# Substitutions in a nanobody against an Aquitalea lipoprotein

The starting design was a 115-residue nanobody (VHH) that could not be placed reliably on its target, the ABC-type transport auxiliary lipoprotein component domain-containing protein from Aquitalea.

Target sequence: MKMRNLARGMCLCAVLLTACTSVPSRFYQLQATSMPGQNQRPGAVLLVEQVTLPAGMDRPQLLLENAEGRPQLQEQDYWTASLSRLLTQAVAGNLAAQLGLSTIYAAPQLSLGRTDLSLQLDIREFRLRHGQGASLAAAWRLVQSASHKVLLQGYFNQQQAVTVPGNAALVAAQQQLLDALSRQIGTEMAAHPDYLHPAA

Starting nanobody: QVQLQESGGGLVQAGGSLRLSCAASGSVSSNAIMTWYRQAPGKQREWVATMVSPRLIEYASSVEGRFTLSRDNAKNTVYLQMNSLKPEDTAVYYCNLQQLGSDYWGQGTQVTVSS

Backbone model:
């Protein structure tokens, strides 16, 4: 006796089990927002070193704080690359545009030989707080590569309130804070053109 | 300093459409957050929709599928296309712009949907 009826019953169950709903993933980016100037030129070779983040922050998913202040990993919301890489590239791009320099690079740069300057950023706070907003705090230093001398240093600590719901508004607020951090660094560096153009 | 000017409100019958405009003057950041709110008489102000970029738009569940947010960057203007209007959509609609350190509001535009 053949078992054809059992096989037909199993096919019906398999069809019912394949009716799953999918939840769309959302992707977020932090990037350089300044447009390159018309007259980008070479100067001191500056490496923006990989940005240091608080432990556990450099994950693929967004990490938010809910209304009760508890950190929650957003399983459907992702950065487009590692957060440290996004921040490193954004600062390097913003500084290149602000300073008009073609010789500003984001780590890692395996083919880059000599550097004249190194920019070190240590993110002390990077918060996305649902119902409250974003905050960014960073210590930074500009180091002369050959001597290891600290030429400039500073501290950035700002918040941007966001009262609308949704992760997109929080990320946009962090982008605004990142642009302000880049602008602070660039303004300090622009006050010292001899650092940027040492042969002059 | 940014100034916001809403327009396009008015009286419309249920099932009709309106297009609201929010024109921004002054220095507007490319990553400014643009939001529409509404406030009906005797009610708290309600979030309607937020745009951070043409591809990052969120809607309140009460309007999703009926309202569409768009932006004309050349004119620094955000549009709220409102279709399939209901009497419950009757409110003063406010445009808000947030950029670092600043929060700007328009004066509002009245939308009235008759049954």
């Amino acid at each position: 006796m053949k078992m054809r009826n059992l096989a037909r019953g199993m096919c019906l169950c398999a069809v019912l089990l394949t009716a799953c709903t999918s939840v769309p993933s959302r992707f977020y980016q932090l990037q350089a927002t300044s447009m390159p100037g018309q007259n980008q030129r070479p100067g001191a070779v500056l490496l923006v070193e990989q940005v240091t983040l608080p432990a556990g922050m450099d994950r693929p998913q967004l990490l938010l704080e809910n209304a009760e202040g508890r950190p929650q990993l957003q399983e459907q919301d992702y950065w487009t690359a590692s957060l440290s890489r996004l921040l490193t590239q954004a600062v390097a791009g913003n500084l290149a545009a602000q300073l008009g320099l073609s010789t500003i690079y984001a780590a890692p740069q395996l083919s880059l030989g000599r550097t004249d300057l190194s920019l070190q950023l240590d993110i002390r706070e990077f918060r996305l707080r649902h119902g409250q907003g974003a905050s960014l705090a960073a210590a930074w230093r500009l180091v002369q590569s050959a001597s290891h001398k600290v030429l400039l240093q500073g501290y950035f600590n700002q918040q941007q309130a966001v009262t609308v719901p949704g992760n997109a508004a929080l990320v946009a607020a962090q982008q605004q804070l990142l642009d302000a951090l880049s602008r602070q660094i660039g303004t300090e560096m622009a006050a010292h053109p001899d650092y940027l153009h040492p042969a002059a | 300093q940014v100034q916001l000017q809403e327009s396009g409100g008015g009286l419309v019958q249920a099932g009709g459409s309106l297009r609201l405009s929010c024109a921004a003057s002054g220095s507007v950041s490319s990553n400014a957050i643009m939001t529409w709110y509404r406030q009906a008489p005797g009610k708290q102000r309600e979030w309607v929709a937020t745009m951070v970029s043409p591809r990052l738009i969120e809607y309140a569940s009460s309007v999703e599928g009926r309202f569409t947010l768009s932006r004309d960057n050349a004119k620094n203007t955000v549009y709220l296309q409102m279709n399939s209007l209901k009497p419950e959509d009757t409110a003063v609609y406010y445009c808000n712009l947030q950029q670092l350190g600043s929060d700007y509001w328009g004066q509002g535009t009245q939308v009235t949907v008759s049954s």

All structures and outcomes below were computed, not measured, and real binding may differ. Each mutant was made from, and compared with, the best design at that point, called the template. Residues are numbered sequentially along each chain, not by an antibody scheme.

## 1. L100F

The nanobody with L100F, in CDR3, was predicted to bind less avidly than the template. Neither design had a well-defined position on the target, so no contact explained the cost of exchanging leucine for an aromatic ring. The starting design remained the template.

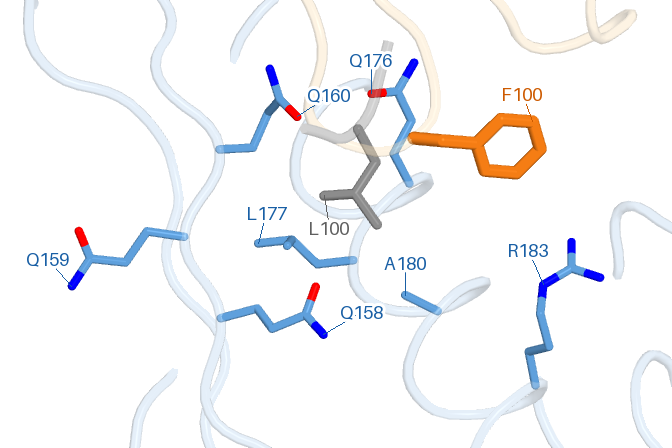
L100F is shown with the old side chain in gray, the new one in orange, and target residues including Q160, Q176 and L177 in blue. Dashes in these pictures mark polar contacts in a single prediction; the text counts only contacts that most of the models share.

## 2. G101N

G101N, also in CDR3, was expected to strengthen the complex. Whereas the glycine design could not be placed, the mutant settled on the target, with N101 making a backbone hydrogen bond to target strand residue Q160. Asparagine is less flexible than glycine and may have steadied the loop in a shape suited to that bond. This mutant became the template.

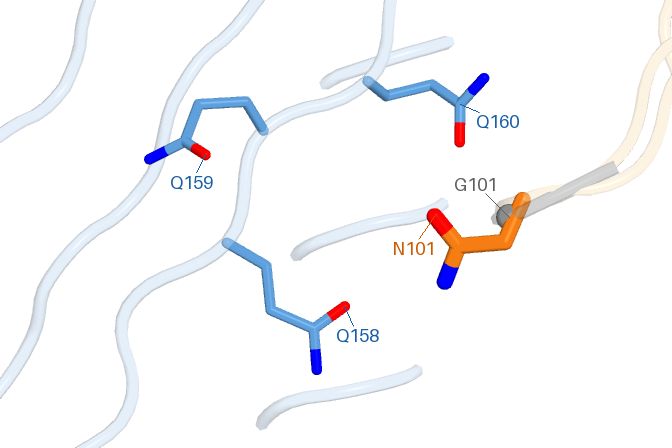
G101N is shown beside target residues Q158, Q159 and Q160.

## 3. I33F

With I33F, in CDR1, predicted binding suffered greatly. I33 had rested against A172 on a target helix, but the phenylalanine mutant had no dependable binding position. Alanine allows a partner to approach a helix closely, and the larger, rigid ring probably did not fit there. I33 was retained.

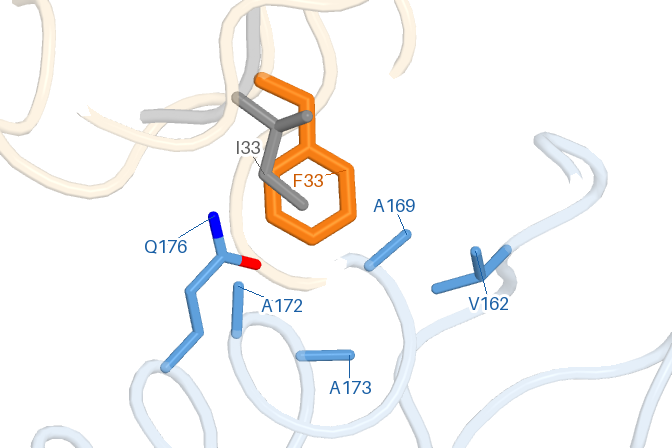
I33F is shown with target residues including A169, A172 and A173.

## 4. N101Y

Modelled binding by the N101Y mutant resembled that of the template. Tyrosine preserved the backbone hydrogen bond to target Q160, and it also lay against and hydrogen-bonded to target Q158. Elsewhere in CDR3, however, Q98 lost its backbone hydrogen bond to target Q176. The gain and loss may have offset each other, and the template kept N101.

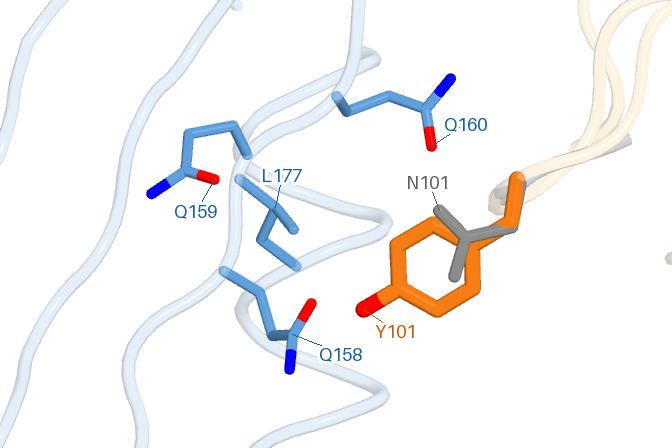
N101Y is shown near target residues Q158, Q159, Q160 and L177.

## 5. L100N

The nanobody carrying L100N was predicted to bind far less avidly than the template. L100 had packed against target strand residue Q160 and helix residue L177, whereas the mutant could not be positioned with confidence. A shorter, polar amide was presumably a poor replacement for leucine's nonpolar surface between these elements. The substitution was discarded.

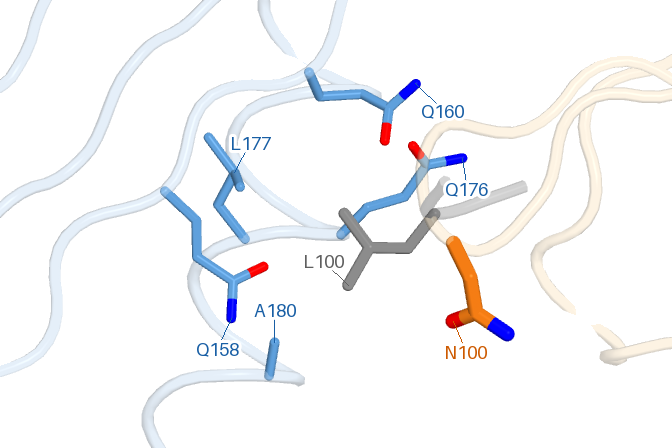
The L100N mutant is laid onto the template's pose, with target residues including Q160, Q176 and L177.

## 6. E58D

E58D, in CDR2, was expected to strengthen the complex substantially. E58 had formed a salt bridge with target strand residue R26 and touched target A168. Aspartate kept the salt bridge and gave up the A168 contact, while in CDR1, N31 gained packing against target Q175 and I33 against target A169. Holding the same charge on a shorter side chain may have let the nanobody sit more snugly along the helix. The template now carried G101N+E58D.

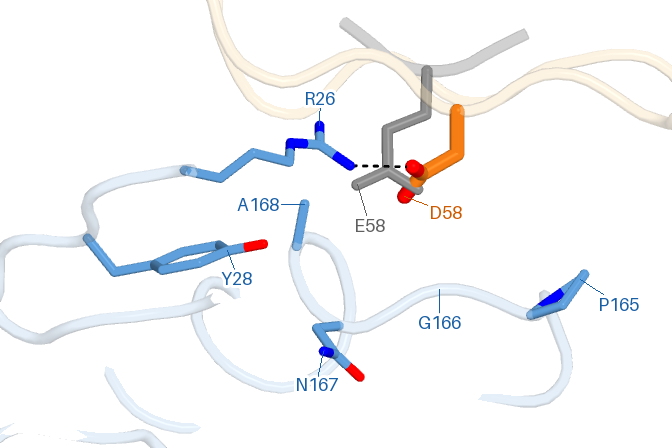
E58D is shown with target residues including R26, Y28 and A168.

## 7. T50V

With T50V, in CDR2, computed binding fell sharply. Both threonine and valine contacted target loop residue V164, and nanobody L100 gained a contact with target L177. However, nanobody I33 parted from target A169, L56 from target Y28, and D58 from its salt bridge with target R26. Because valine has nearly the shape of threonine, the missing hydroxyl may have helped to organize the binding surface. T50 stayed in place.

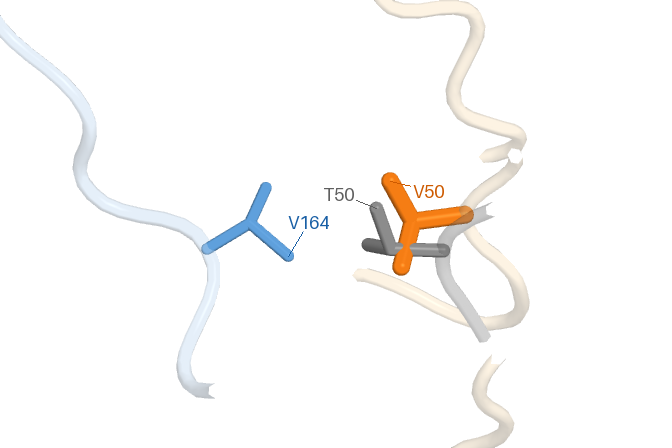
T50V is shown next to target residue V164.

## 8. I33L

Predicted binding by the I33L mutant trailed far behind that of the template. Isoleucine had packed against target A169 and A172, but leucine only grazed them, and nanobody L56 lost its contact with target Y28. Together with I33F, this suggested that hydrophobicity alone was insufficient and that the alanine patch suited isoleucine's β-branched shape. The template was unchanged.

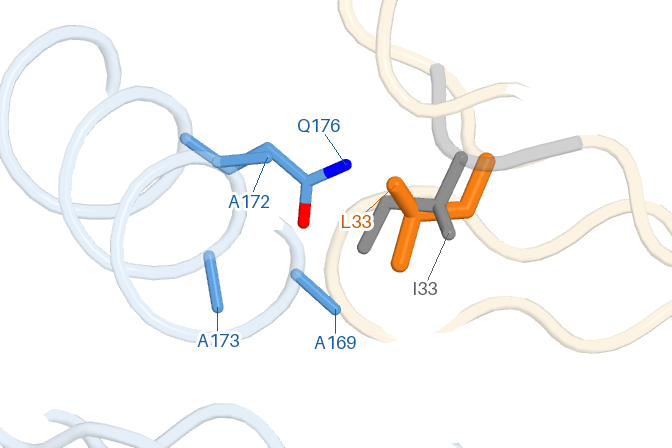
I33L is shown with target residues A169, A172, A173 and Q176.

## 9. S30A

The nanobody with S30A, in CDR1, was predicted to bind about as avidly as the template. S30 had only brushed target loop residue T33, and alanine made no consistent contact. The serine hydroxyl therefore seemed to contribute little at this edge of the interface. The substitution was not carried forward.

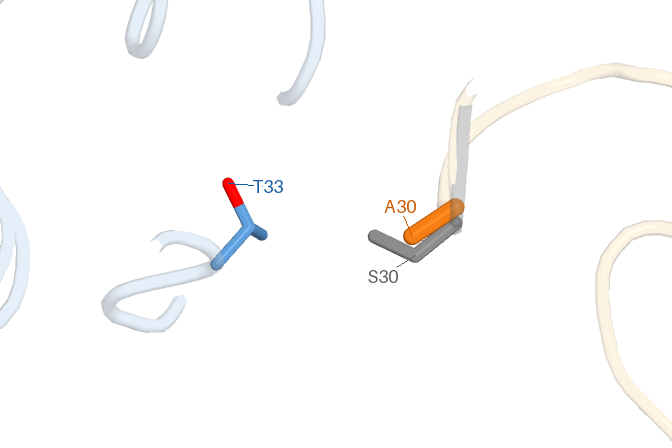
S30A is shown with target residue T33.

## 10. L56R

L56R, in CDR2, was expected to weaken the complex severely. L56 had lain against target strand residue Y28, and with arginine no reliable arrangement emerged. The substitution replaced a compact nonpolar partner for the tyrosine with a long, positively charged one, which nearby target R26 may also have repelled. L56 was kept.

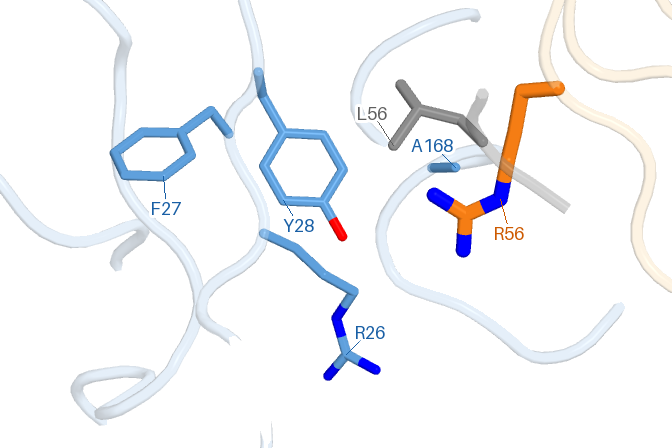
L56R is shown with target residues R26, F27, Y28 and A168.

## 11. T50A

With T50A, modelled binding suffered heavily. Alanine still reached target V164, and nanobody Y37 gained a hydrogen bond to target T163. Against this, nanobody N31 and I33 lost their packing with target Q175 and A169, respectively, and the salt bridge from D58 to target R26 disappeared. Valine and alanine thus both preserved the local contact while disrupting distant ones, consistent with an indirect role for the threonine hydroxyl, although the contacts did not reveal its partner. The template retained T50.

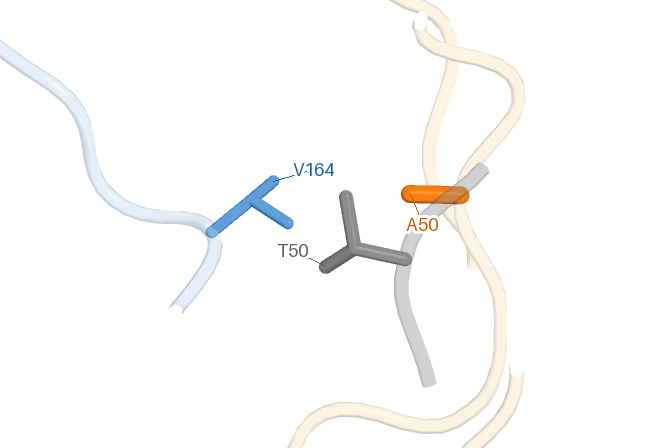
T50A is shown beside target residue V164.

## 12. V52I

Computed binding by the V52I mutant fell well short of the template's. V52, in CDR2, had nestled against target helix residues A168, A169 and A172, whereas the isoleucine mutant had no settled position. The fit against these alanines was probably too close to admit even one more carbon. V52 was retained.

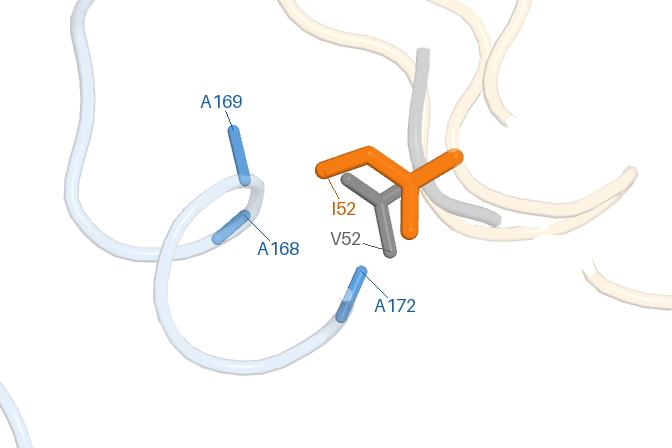
V52I is shown with target residues A168, A169 and A172.

## 13. N31L

The nanobody with N31L, in CDR1, was predicted to bind much less avidly than the template. On the target helix, N31 had packed against Q175, made a backbone hydrogen bond to Q176 and hydrogen-bonded to D179. The leucine mutant could not be placed reliably, suggesting that a bulkier, nonpolar side chain was ill suited to this polar stretch. It was set aside.

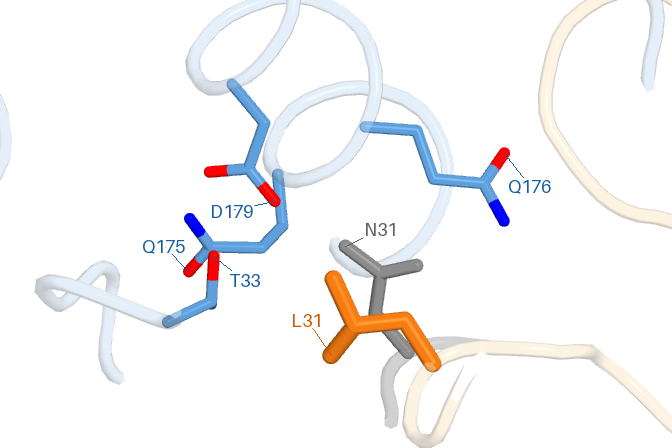
N31L is shown with target residues T33, Q175, Q176 and D179.

## 14. N31D

N31D was expected to weaken the complex greatly. Aspartate kept the backbone hydrogen bond to target Q176 and packed against that residue instead of Q175, but it put a negative charge close to target D179, formerly a hydrogen-bond partner. Nanobody L56 gained contact with target A168, while I33 lost contact with target A169. Repulsion between the carboxylates was the likeliest cause of the decline, and the template was unchanged.

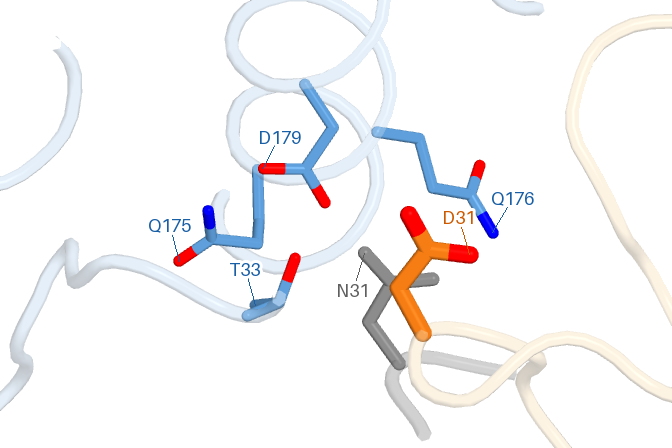
N31D is shown near target residues T33, Q175, Q176 and D179.

## 15. N31S

With N31S, predicted binding improved. Serine maintained the packing against target Q175 and the backbone hydrogen bond to target Q176, but not asparagine's hydrogen bond to target D179, which was evidently dispensable. No new contact accounted for the gain. Given the leucine and aspartate results, a small, neutral, polar residue may simply have been easiest to accommodate against the helix. The substitution was adopted.

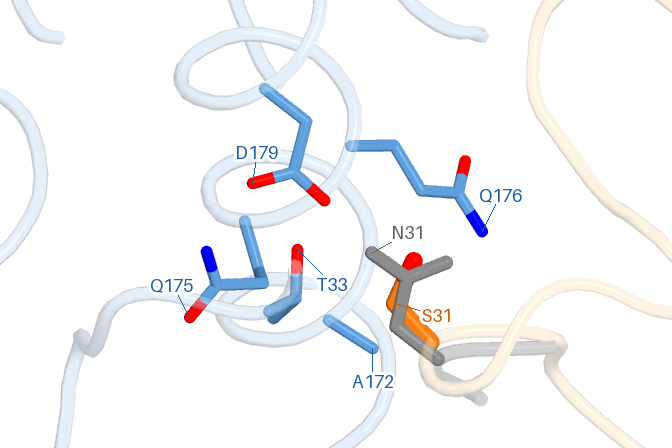
N31S is shown with target residues including Q175, Q176 and D179.

## The final design and what the target favors

The best design was G101N+E58D+N31S. It was predicted to bind far better than the starting nanobody, and its interface was modelled with confidence.

Final nanobody: QVQLQESGGGLVQAGGSLRLSCAASGSVSSSAIMTWYRQAPGKQREWVATMVSPRLIDYASSVEGRFTLSRDNAKNTVYLQMNSLKPEDTAVYYCNLQQLNSDYWGQGTQVTVSS

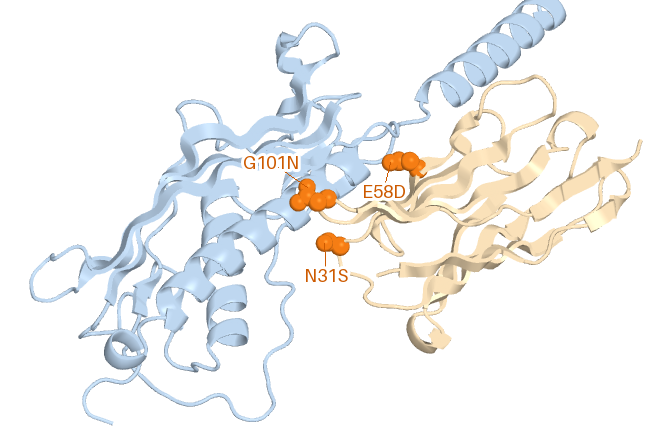
The whole final complex is shown with the target in pale blue, the nanobody in pale orange, and the side chains that differ from the start as orange spheres.

The predictions favor a closely fitted nonpolar center, with nanobody I33 against target A169 and A172, and V52 against target A168 and A172. Shape appears to matter as much as hydrophobicity, since phenylalanine or leucine at 33 and isoleucine at 52 were all strongly disfavored. Further along the helix, by target Q175 and Q176, they favor a small, neutral, polar residue at nanobody position 31, and disfavor leucine or a negative charge near target D179.

On one flank, the predictions favor nanobody L56 against target Y28, with arginine to be avoided there, and the shorter acid, aspartate, at 58 to pair with target R26. The target loop at V164 is met by nanobody T35 and framework residue W47, which also covers target P165; neither nanobody position was varied. Nearby, threonine is preferred to valine or alanine at nanobody position 50, possibly for its hydroxyl.

In CDR3, Q98 hydrogen-bonds to the backbone of target A161 and makes a backbone hydrogen bond to target Q176. Leucine is favored over phenylalanine or asparagine at 100, where it lies against target Q160 and Q176. At 101, asparagine and tyrosine both support the backbone hydrogen bond to target Q160, while glycine is disfavored. Overall, the predictions favor preserving the snug aliphatic contacts and adjusting the polar residues around them, where a shorter side chain can serve better than an extra contact.